The target, a putative thioesterase domain-containing protein from Xanthomonas: MMPAFAVFQSLPMTSSCTLASALQSLQQQFIAMPPVLAMGIAVDGLHDGALRLRAPLQANVNDKANAFGGSLASLMTLASWGWLTLQLQLAGHHADVYVADSQLCYVAPVYEDLVANAEPSELGGWEAFLATFRQRGKARIGMRAQIALGSGAAAATLSGRFVAFPKR

The starting binder, a nanobody numbered sequentially along its chain: QVQLVETGGGLVQPGGSLRLSCTASGFTFSTNHMTWYRQAPGKQRELVAVIAPVNGVTNYTDSVRGRFTISRDNTKNMVYLQMNSLKPEDTAVYYCNVLVLNSWGQGTQVTVSS

Structure prediction before any mutation:
Amino acid sequence: MMPAFAVFQSLPMTSSCTLASALQSLQQQFIAMPPVLAMGIAVDGLHDGALRLRAPLQANVNDKANAFGGSLASLMTLASWGWLTLQLQLAGHHADVYVADSQLCYVAPVYEDLVANAEPSELGGWEAFLATFRQRGKARIGMRAQIALGSGAAAATLSGRFVAFPKR
Amino acid sequence: QVQLVETGGGLVQPGGSLRLSCTASGFTFSTNHMTWYRQAPGKQRELVAVIAPVNGVTNYTDSVRGRFTISRDNTKNMVYLQMNSLKPEDTAVYYCNVLVLNSWGQGTQVTVSS
């Protein structure tokens, strides 16, 4: 039997690896994490290769009626984590993803619903990461994220390193 | 400014079905998680079901999983709860909400009794 038939019968991986199904899986993971659900974090999708997450300001206010800095950091971290988790899933891998380190800059207060975009820091970073992951069973990638305002300005930025290990 | 109006409650026998509806306004419906909560007499309000905005992923409290179905219609700003195989312990006032708001409608009473 041809390889396509074997994939159909024993491993529906190609059908389960669609972008739509991978985004649904990511949203399910977020609903299953109590603090992430409490922040109201929703997966918006991929936009120009970046993962976009949203969260309501009302669930993430500080004592000054603008966004809690911890929520901004968490949203950017999860957008970066989510980007890597999504891409690994699309490439047919089930992996545990962790943040290794990050640096945050807070530029302006946020008085609107939160929007974070995340992508690899460097061109070719995903390709290099995936090659190393397949060869060595773990890999590290630099990610950048920002909190985007409706004006187009960034209210906060994250630069961080993320690591992945295969699930057992 | 947020308005939440629940309808569809009533008296039903054990094993019966009801469909609750919620009209929601005063916020961006299409980008927010929507929820159903319930409050039985003498108990705290509990989360029953949640539905994500963009991809419609759902989750349920264990006691209703497989019997209740949450759904949404972003074009009408409505959320629904289909309740099947109802049991006396499902008796409660049911409330819809945006997941993270502390703003409540009047709710709709569901009573399951023979």
């Amino acid at each position: 039997m041809m390889p396509a038939f074997a994939v159909f019968q024993s491993l529906p991986m190609t059908s389960s690896c669609t972008l739509a199904s991978a985004l649904q899986s990511l949203q399910q993971q977020f609903i299953a994490m109590p603090p992430v659900l409490a922040m109201g974090i929703a997966v918006d999708g991929l936009h120009d290769g970046a993962l976009r997450l949203r969260a309501p300001l009302q669930a993430n206010v500080n004592d000054k009626a603008n966004a809690f800095g911890g929520s901004l950091a968490s949203l950017m971290t999860l957008a970066s984590w989510g980007w890597l988790t999504l891409q690994l899933q699309l490439a047919g891998h089930h992996a545990d993803v962790y943040v290794a380190d990050s640096q945050l800059c807070y530029v302006a207060p946020v008085y609107e619903d939160l929007v974070a975009n995340a992508e690899p820091s460097e061109l070719g970073g995903w390709e290099a990461f995936l090659a190393t992951f397949r060869q060595r069973g773990k890999a590290r990638i630099g990610m950048r994220a920002q909190i985007a305002l409706g004006s187009g300005a960034a209210a906060a930025t994250l630069s961080g390193r993320f690591v992945a290990f295969p699930k057992r | 400014q947020v308005q939440l109006v629940e309808t569809g409650g009533g008296l039903v026998q054990p094993g019966g079905s009801l469909r609750l509806s919620c009209t929601a306004s005063g916020f961006t419906f299409s980008t927010n998680h929507m929820t159903w909560y319930r409050q039985a007499p003498g108990k705290q309000r509990e989360l029953v079901a949640v539905i994500a905005p963009v991809n419609g992923v759902t989750n349920y409290t264990d006691s209703v999983r497989g019997r209740f179905t949450i759904s949404r219609d972003n074009t009408k700003n409505m959320v629904y709860l289909q309740m099947n195989s109802l049991k006396p312990e499902d008796t409660a006032v049911y409330y819809c909400n945006v997941l993270v708001l502390n703003s409540w409608g009047q709710g709709t009473q569901v009573t399951v009794s023979s």

The site combines helical target residues, including Gln24, Gln27, Ile31 and Leu37, with neighbouring loops and strands around Gly40 and Ala42. All structures and outcomes here are model predictions, untested by experiment. Each step makes two substitutions in the current lead, initially the starting binder.

Q: The binder's His33 in CDR1 rests on target Gly40 and Ala42, and its Ala52 in CDR2 on Gln27. Do H33F and A52Y strengthen predicted binding?

A: No, they weaken it greatly. The model cannot place the variant reliably; two larger rings may crowd the interface.

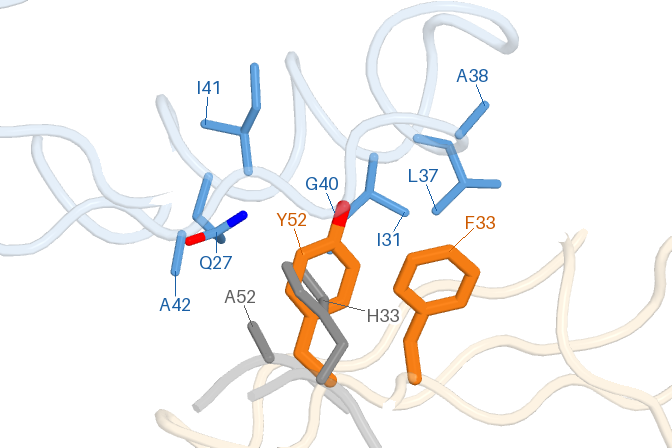
H33F and A52Y near target Gln27, Gly40 and Ala42, with old side chains gray, new ones orange and target residues blue. Here and below, any dashes link polar atoms that lie close in one sampled model; the text follows the consensus of the predictions, so the two can differ.

Q: The binder's Val57 in CDR2 lies against target Gln24, Gln27, Gln28 and Ile31, and its Leu101 in CDR3 against Gln58. Do V57L and L101I cost predicted affinity?

A: Yes, a great deal. No dependable complex emerges. Both substitutions keep hydrophobic character, so shape may be the problem.

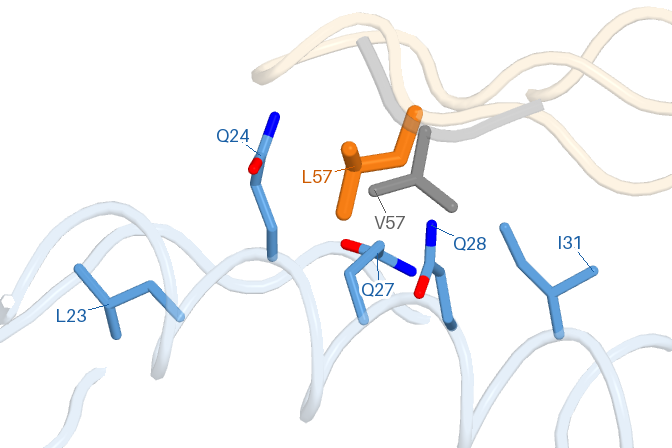
V57L beside target Gln24, Gln27, Gln28 and Ile31.

Q: The binder's Asn32 in CDR1 grazes target Pro56, and its Val50 in CDR2 grazes Ile31 and Leu37. Is N32Q with V50E worth synthesizing for tighter binding?

A: No, it is predicted to bind far worse. Its placement is uncertain, but burying glutamate beside two hydrophobic residues could be costly.

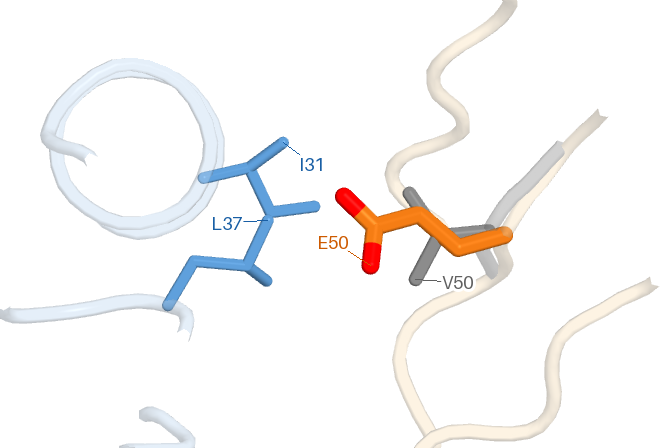
V50E near target Ile31 and Leu37, overlaid on the earlier design's pose.

Q: The binder's His33 meets target Gly40 and Ala42, and its Leu101 meets Gln58. Is the target held more firmly after H33Q and L101T?

A: No, far less firmly in the model. With no trustworthy structure, lost packing from the ring or the leucine is only a guess.

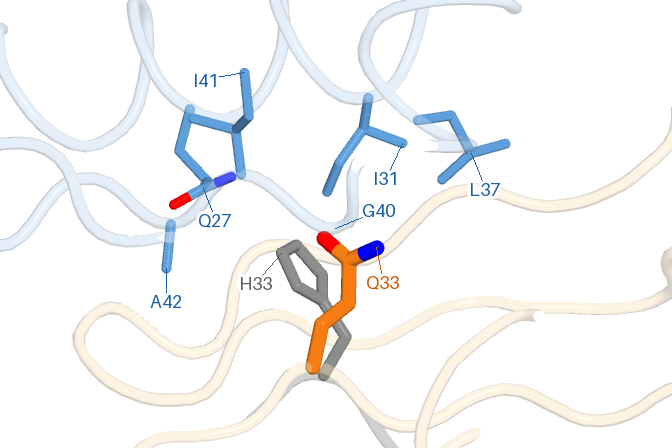
H33Q near target Gly40, Ile41 and Ala42.

Q: The binder's Asn55 in CDR2 hydrogen-bonds to the target's Leu23 backbone and touches Gln24 and Gln27. Does N55Y, with H33P over Gly40 and Ala42, lose affinity?

A: Yes, predicted affinity falls, and the binding mode is unresolved. Proline may distort CDR1, or tyrosine may not fit asparagine's niche.

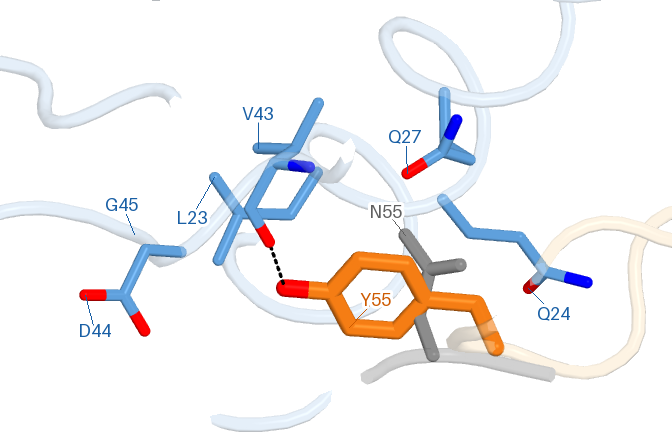
N55Y near target Leu23, Gln24 and Gln27.

Q: The binder's Val100 in CDR3 contacts target Ala59. Is V100N, with H33L over Gly40 and Ala42, worth making?

A: Likely yes: predicted binding improves, and this becomes the current lead. The binder's Asn100 keeps the Ala59 contact and hydrogen-bonds to the target's Ala38 backbone. Its Leu33 rests on Ala42, and its Asn55 gains a backbone hydrogen bond with Gln24. The new bonds plausibly help, though neither substitution is tested alone.

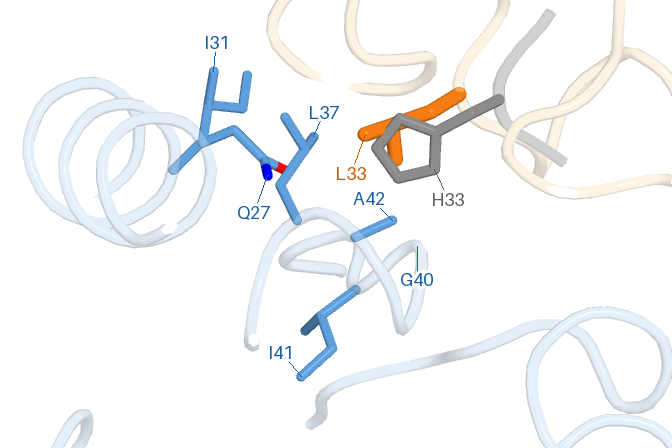
H33L near target Gly40, Ile41 and Ala42.

Q: The binder's Val54 in CDR2 brushes target Val43 and Asp44, and its Leu99 in CDR3 sits on Leu37. Do V54A and L99W tighten the modelled grip?

A: No, they loosen it sharply. The binder's Trp99 meets target Gly40, Pro56 and Ala59 instead of Leu37, its Ala54 only skims Val43, and its Asn55 stops packing against Gln24. The bulky indole may shift the binder.

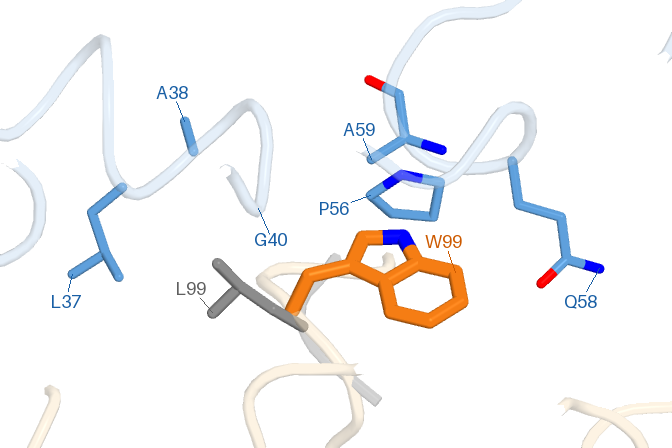
L99W among target Leu37, Gly40, Pro56 and Ala59.

Q: The binder's Leu33 touches target Ala42, while its Asn55 lies against Gln24 and Gln27. Do L33T and N55V reduce computed affinity?

A: Yes, heavily. The binder's Thr33 scarcely reaches target Gly40 and Ala42. Its Val55 keeps both contacts and the backbone bond to Gln24, and adds Leu23. Thinner packing at binder position 33 or the missing amide at 55 could be responsible.

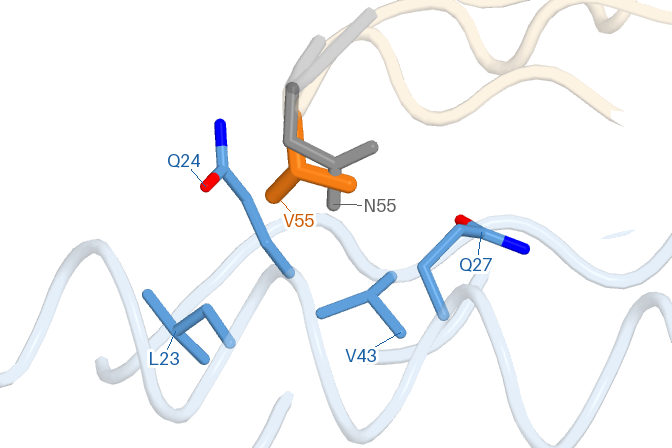
N55V beside target Leu23, Gln24 and Gln27.

Q: The binder's Asn32 skims target Pro56 and Gln58, and its Leu99 rests on Leu37. Would N32D with L99T be worth synthesizing?

A: Probably not; predicted binding is about the same, so the current lead stays. The binder's Asp32 remains peripheral, and its Thr99 meets target Gly40. Its Leu33 trades Ala42 for Gly40, and its Asn100 leaves Ala59. These shifts may roughly cancel.

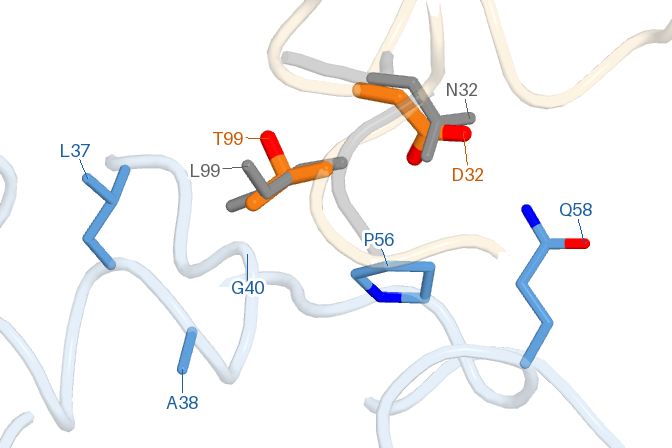
L99T and N32D near target Leu37, Gly40, Pro56 and Gln58.

Q: The binder's Thr31 in CDR1 lightly touches target Ala42, and its Leu99 contacts Leu37. Do T31R and L99M give firmer predicted binding?

A: No, much weaker, with no convincing arrangement. Arginine might be repelled by the target's nearby Arg54, or methionine might fit poorly.

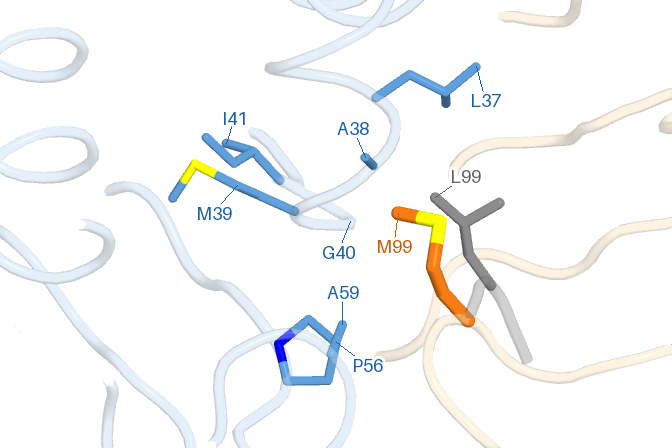
L99M near target Leu37 and Gly40, overlaid on the earlier design's pose.

Q: The binder's Leu33 and Leu99 rest on target Ala42 and Leu37, respectively. Do L33V and L99F sacrifice affinity?

A: Yes, the predicted loss is large, and the docking is unreliable. Valine may be too short or phenylalanine too bulky, echoing the threonine and tryptophan variants.

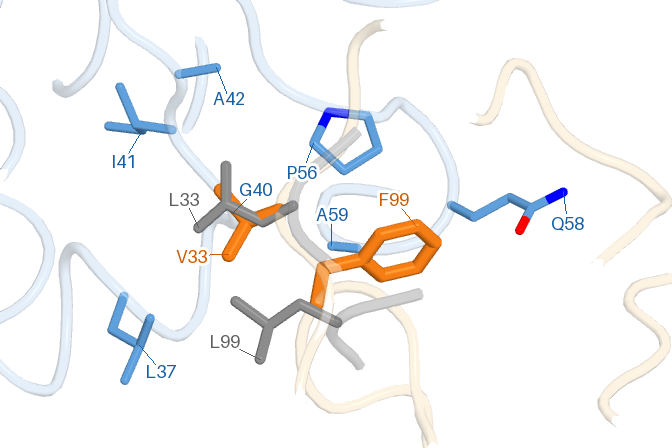
L99F and L33V near target Leu37, Gly40 and Ala42.

Q: The binder's Leu33 contacts target Ala42, while its Val54 only grazes Val43 and Asp44. Is L33H with V54F worth making?

A: Likely yes: it is predicted to bind better and becomes the current lead, retaining Asn100. The binder's Phe54 spreads over target Ala42, Val43, Asp44 and Arg54, and its restored His33 meets Ile31, Gly40 and Ala42. Its Asn55 gains hydrogen bonds to Gln27 and the Val43 backbone. Broader strand coverage and these bonds seem to outweigh lost packing on target Gln24, Gln58 and Ala59.

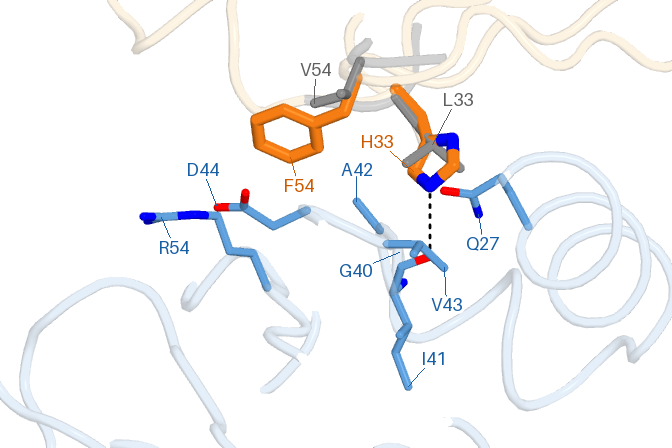
L33H and V54F near target Gly40, Ala42, Val43, Asp44 and Arg54.

Q: The binder's Phe54 covers target Ala42 to Asp44 and Arg54, and its Asn55 bonds to Gln24, Gln27 and Val43. Do F54V and N55S firm up the predicted hold?

A: No, it becomes far weaker, and the model settles on no clear complex. The shorter side chains probably give up both coverage and hydrogen-bonding reach.

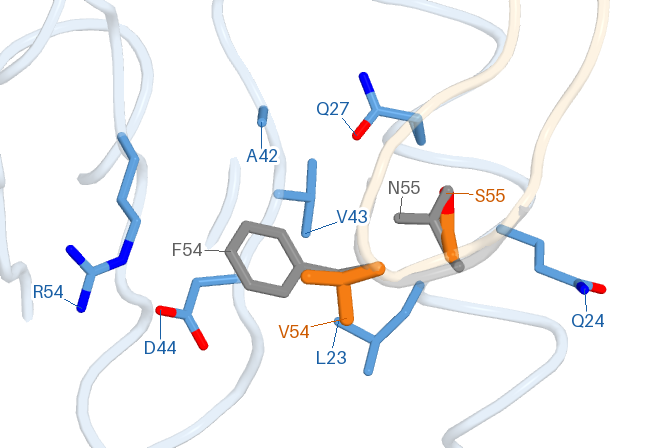
N55S and F54V near target Gln27, Val43 and Arg54, overlaid on the earlier design's pose.

Q: The binder's Asn32 brushes target Pro56 and Gln58, and its Phe54 spans Ala42 to Asp44 and Arg54. Do N32L and F54M lower modelled affinity?

A: Yes, steeply. The binder's Leu32 meets target Pro56 and its Leu101 regains Gln58, but its Met54 keeps only Asp44 and its Asn55 loses the Val43 bond. A flexible chain seems a poor replacement for the flat ring.

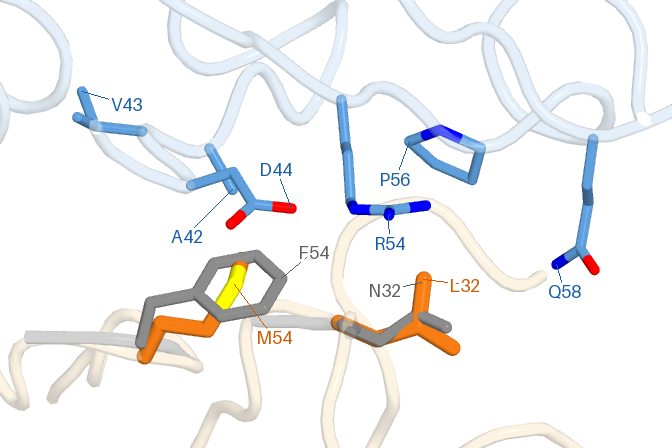
F54M and N32L near target Asp44, Arg54 and Pro56.

Q: The binder's Thr31 just reaches target Ala42 and Arg54, and its Asn59 in CDR2 lies on target Ile31. Is T31E with N59D worth synthesizing?

A: Likely yes: predicted binding improves, making this the current lead. The binder's Glu31 forms a salt bridge with target Arg54, its Asp59 stays on Ile31, and its Leu101 recovers Gln58. The charge pair is the likeliest reason, despite the target's like-charged Asp113 nearby, though N59D may contribute.

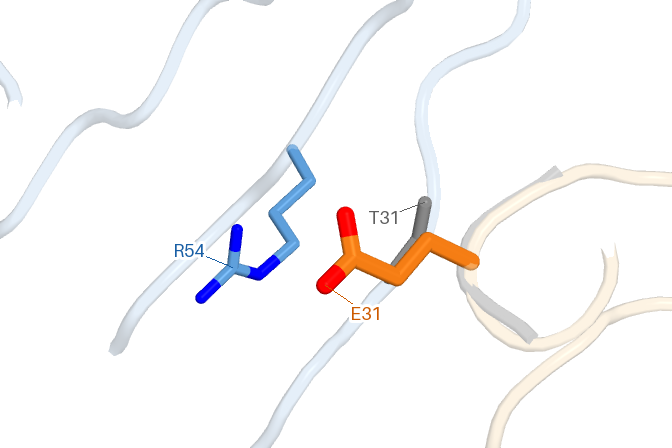
T31E beside target Arg54.

The best design overall carries T31E, V54F, N59D and V100N, and is predicted to bind far better than the start, with a confidently modelled interface: QVQLVETGGGLVQPGGSLRLSCTASGFTFSENHMTWYRQAPGKQRELVAVIAPFNGVTDYTDSVRGRFTISRDNTKNMVYLQMNSLKPEDTAVYYCNVLNLNSWGQGTQVTVSS

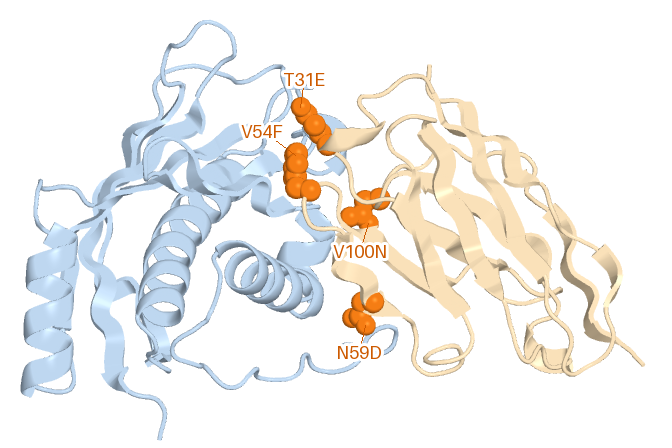
The final complex, with the target pale blue, the binder pale orange and side chains that differ from the start as orange spheres.

The predictions favor a binder that covers the target's strands and hydrogen-bonds to its exposed backbone. On the strands, they favor a flat aromatic at binder position 54 and an acid at 31, both meeting target Arg54. Backbone partners in the final model are the binder's His33 for target Ile41, its Asn55 for Val43, and its Asn100 for Leu37 and Ala38. Asn55 also bonds to the target's Gln24 and Gln27. Against the helix bearing those glutamines, the binder keeps compact Ala52 and Val57, while its Leu99 and Leu101 rest on target Leu37 and Gln58.

The predictions discourage larger side chains at binder positions 52, 57 and 99, a positive charge at 31, an acid at 50, and replacing Phe54 or Asn55. At 33, only histidine and leucine appear in leading designs. Because every step pairs two substitutions, each single-position preference remains an inference.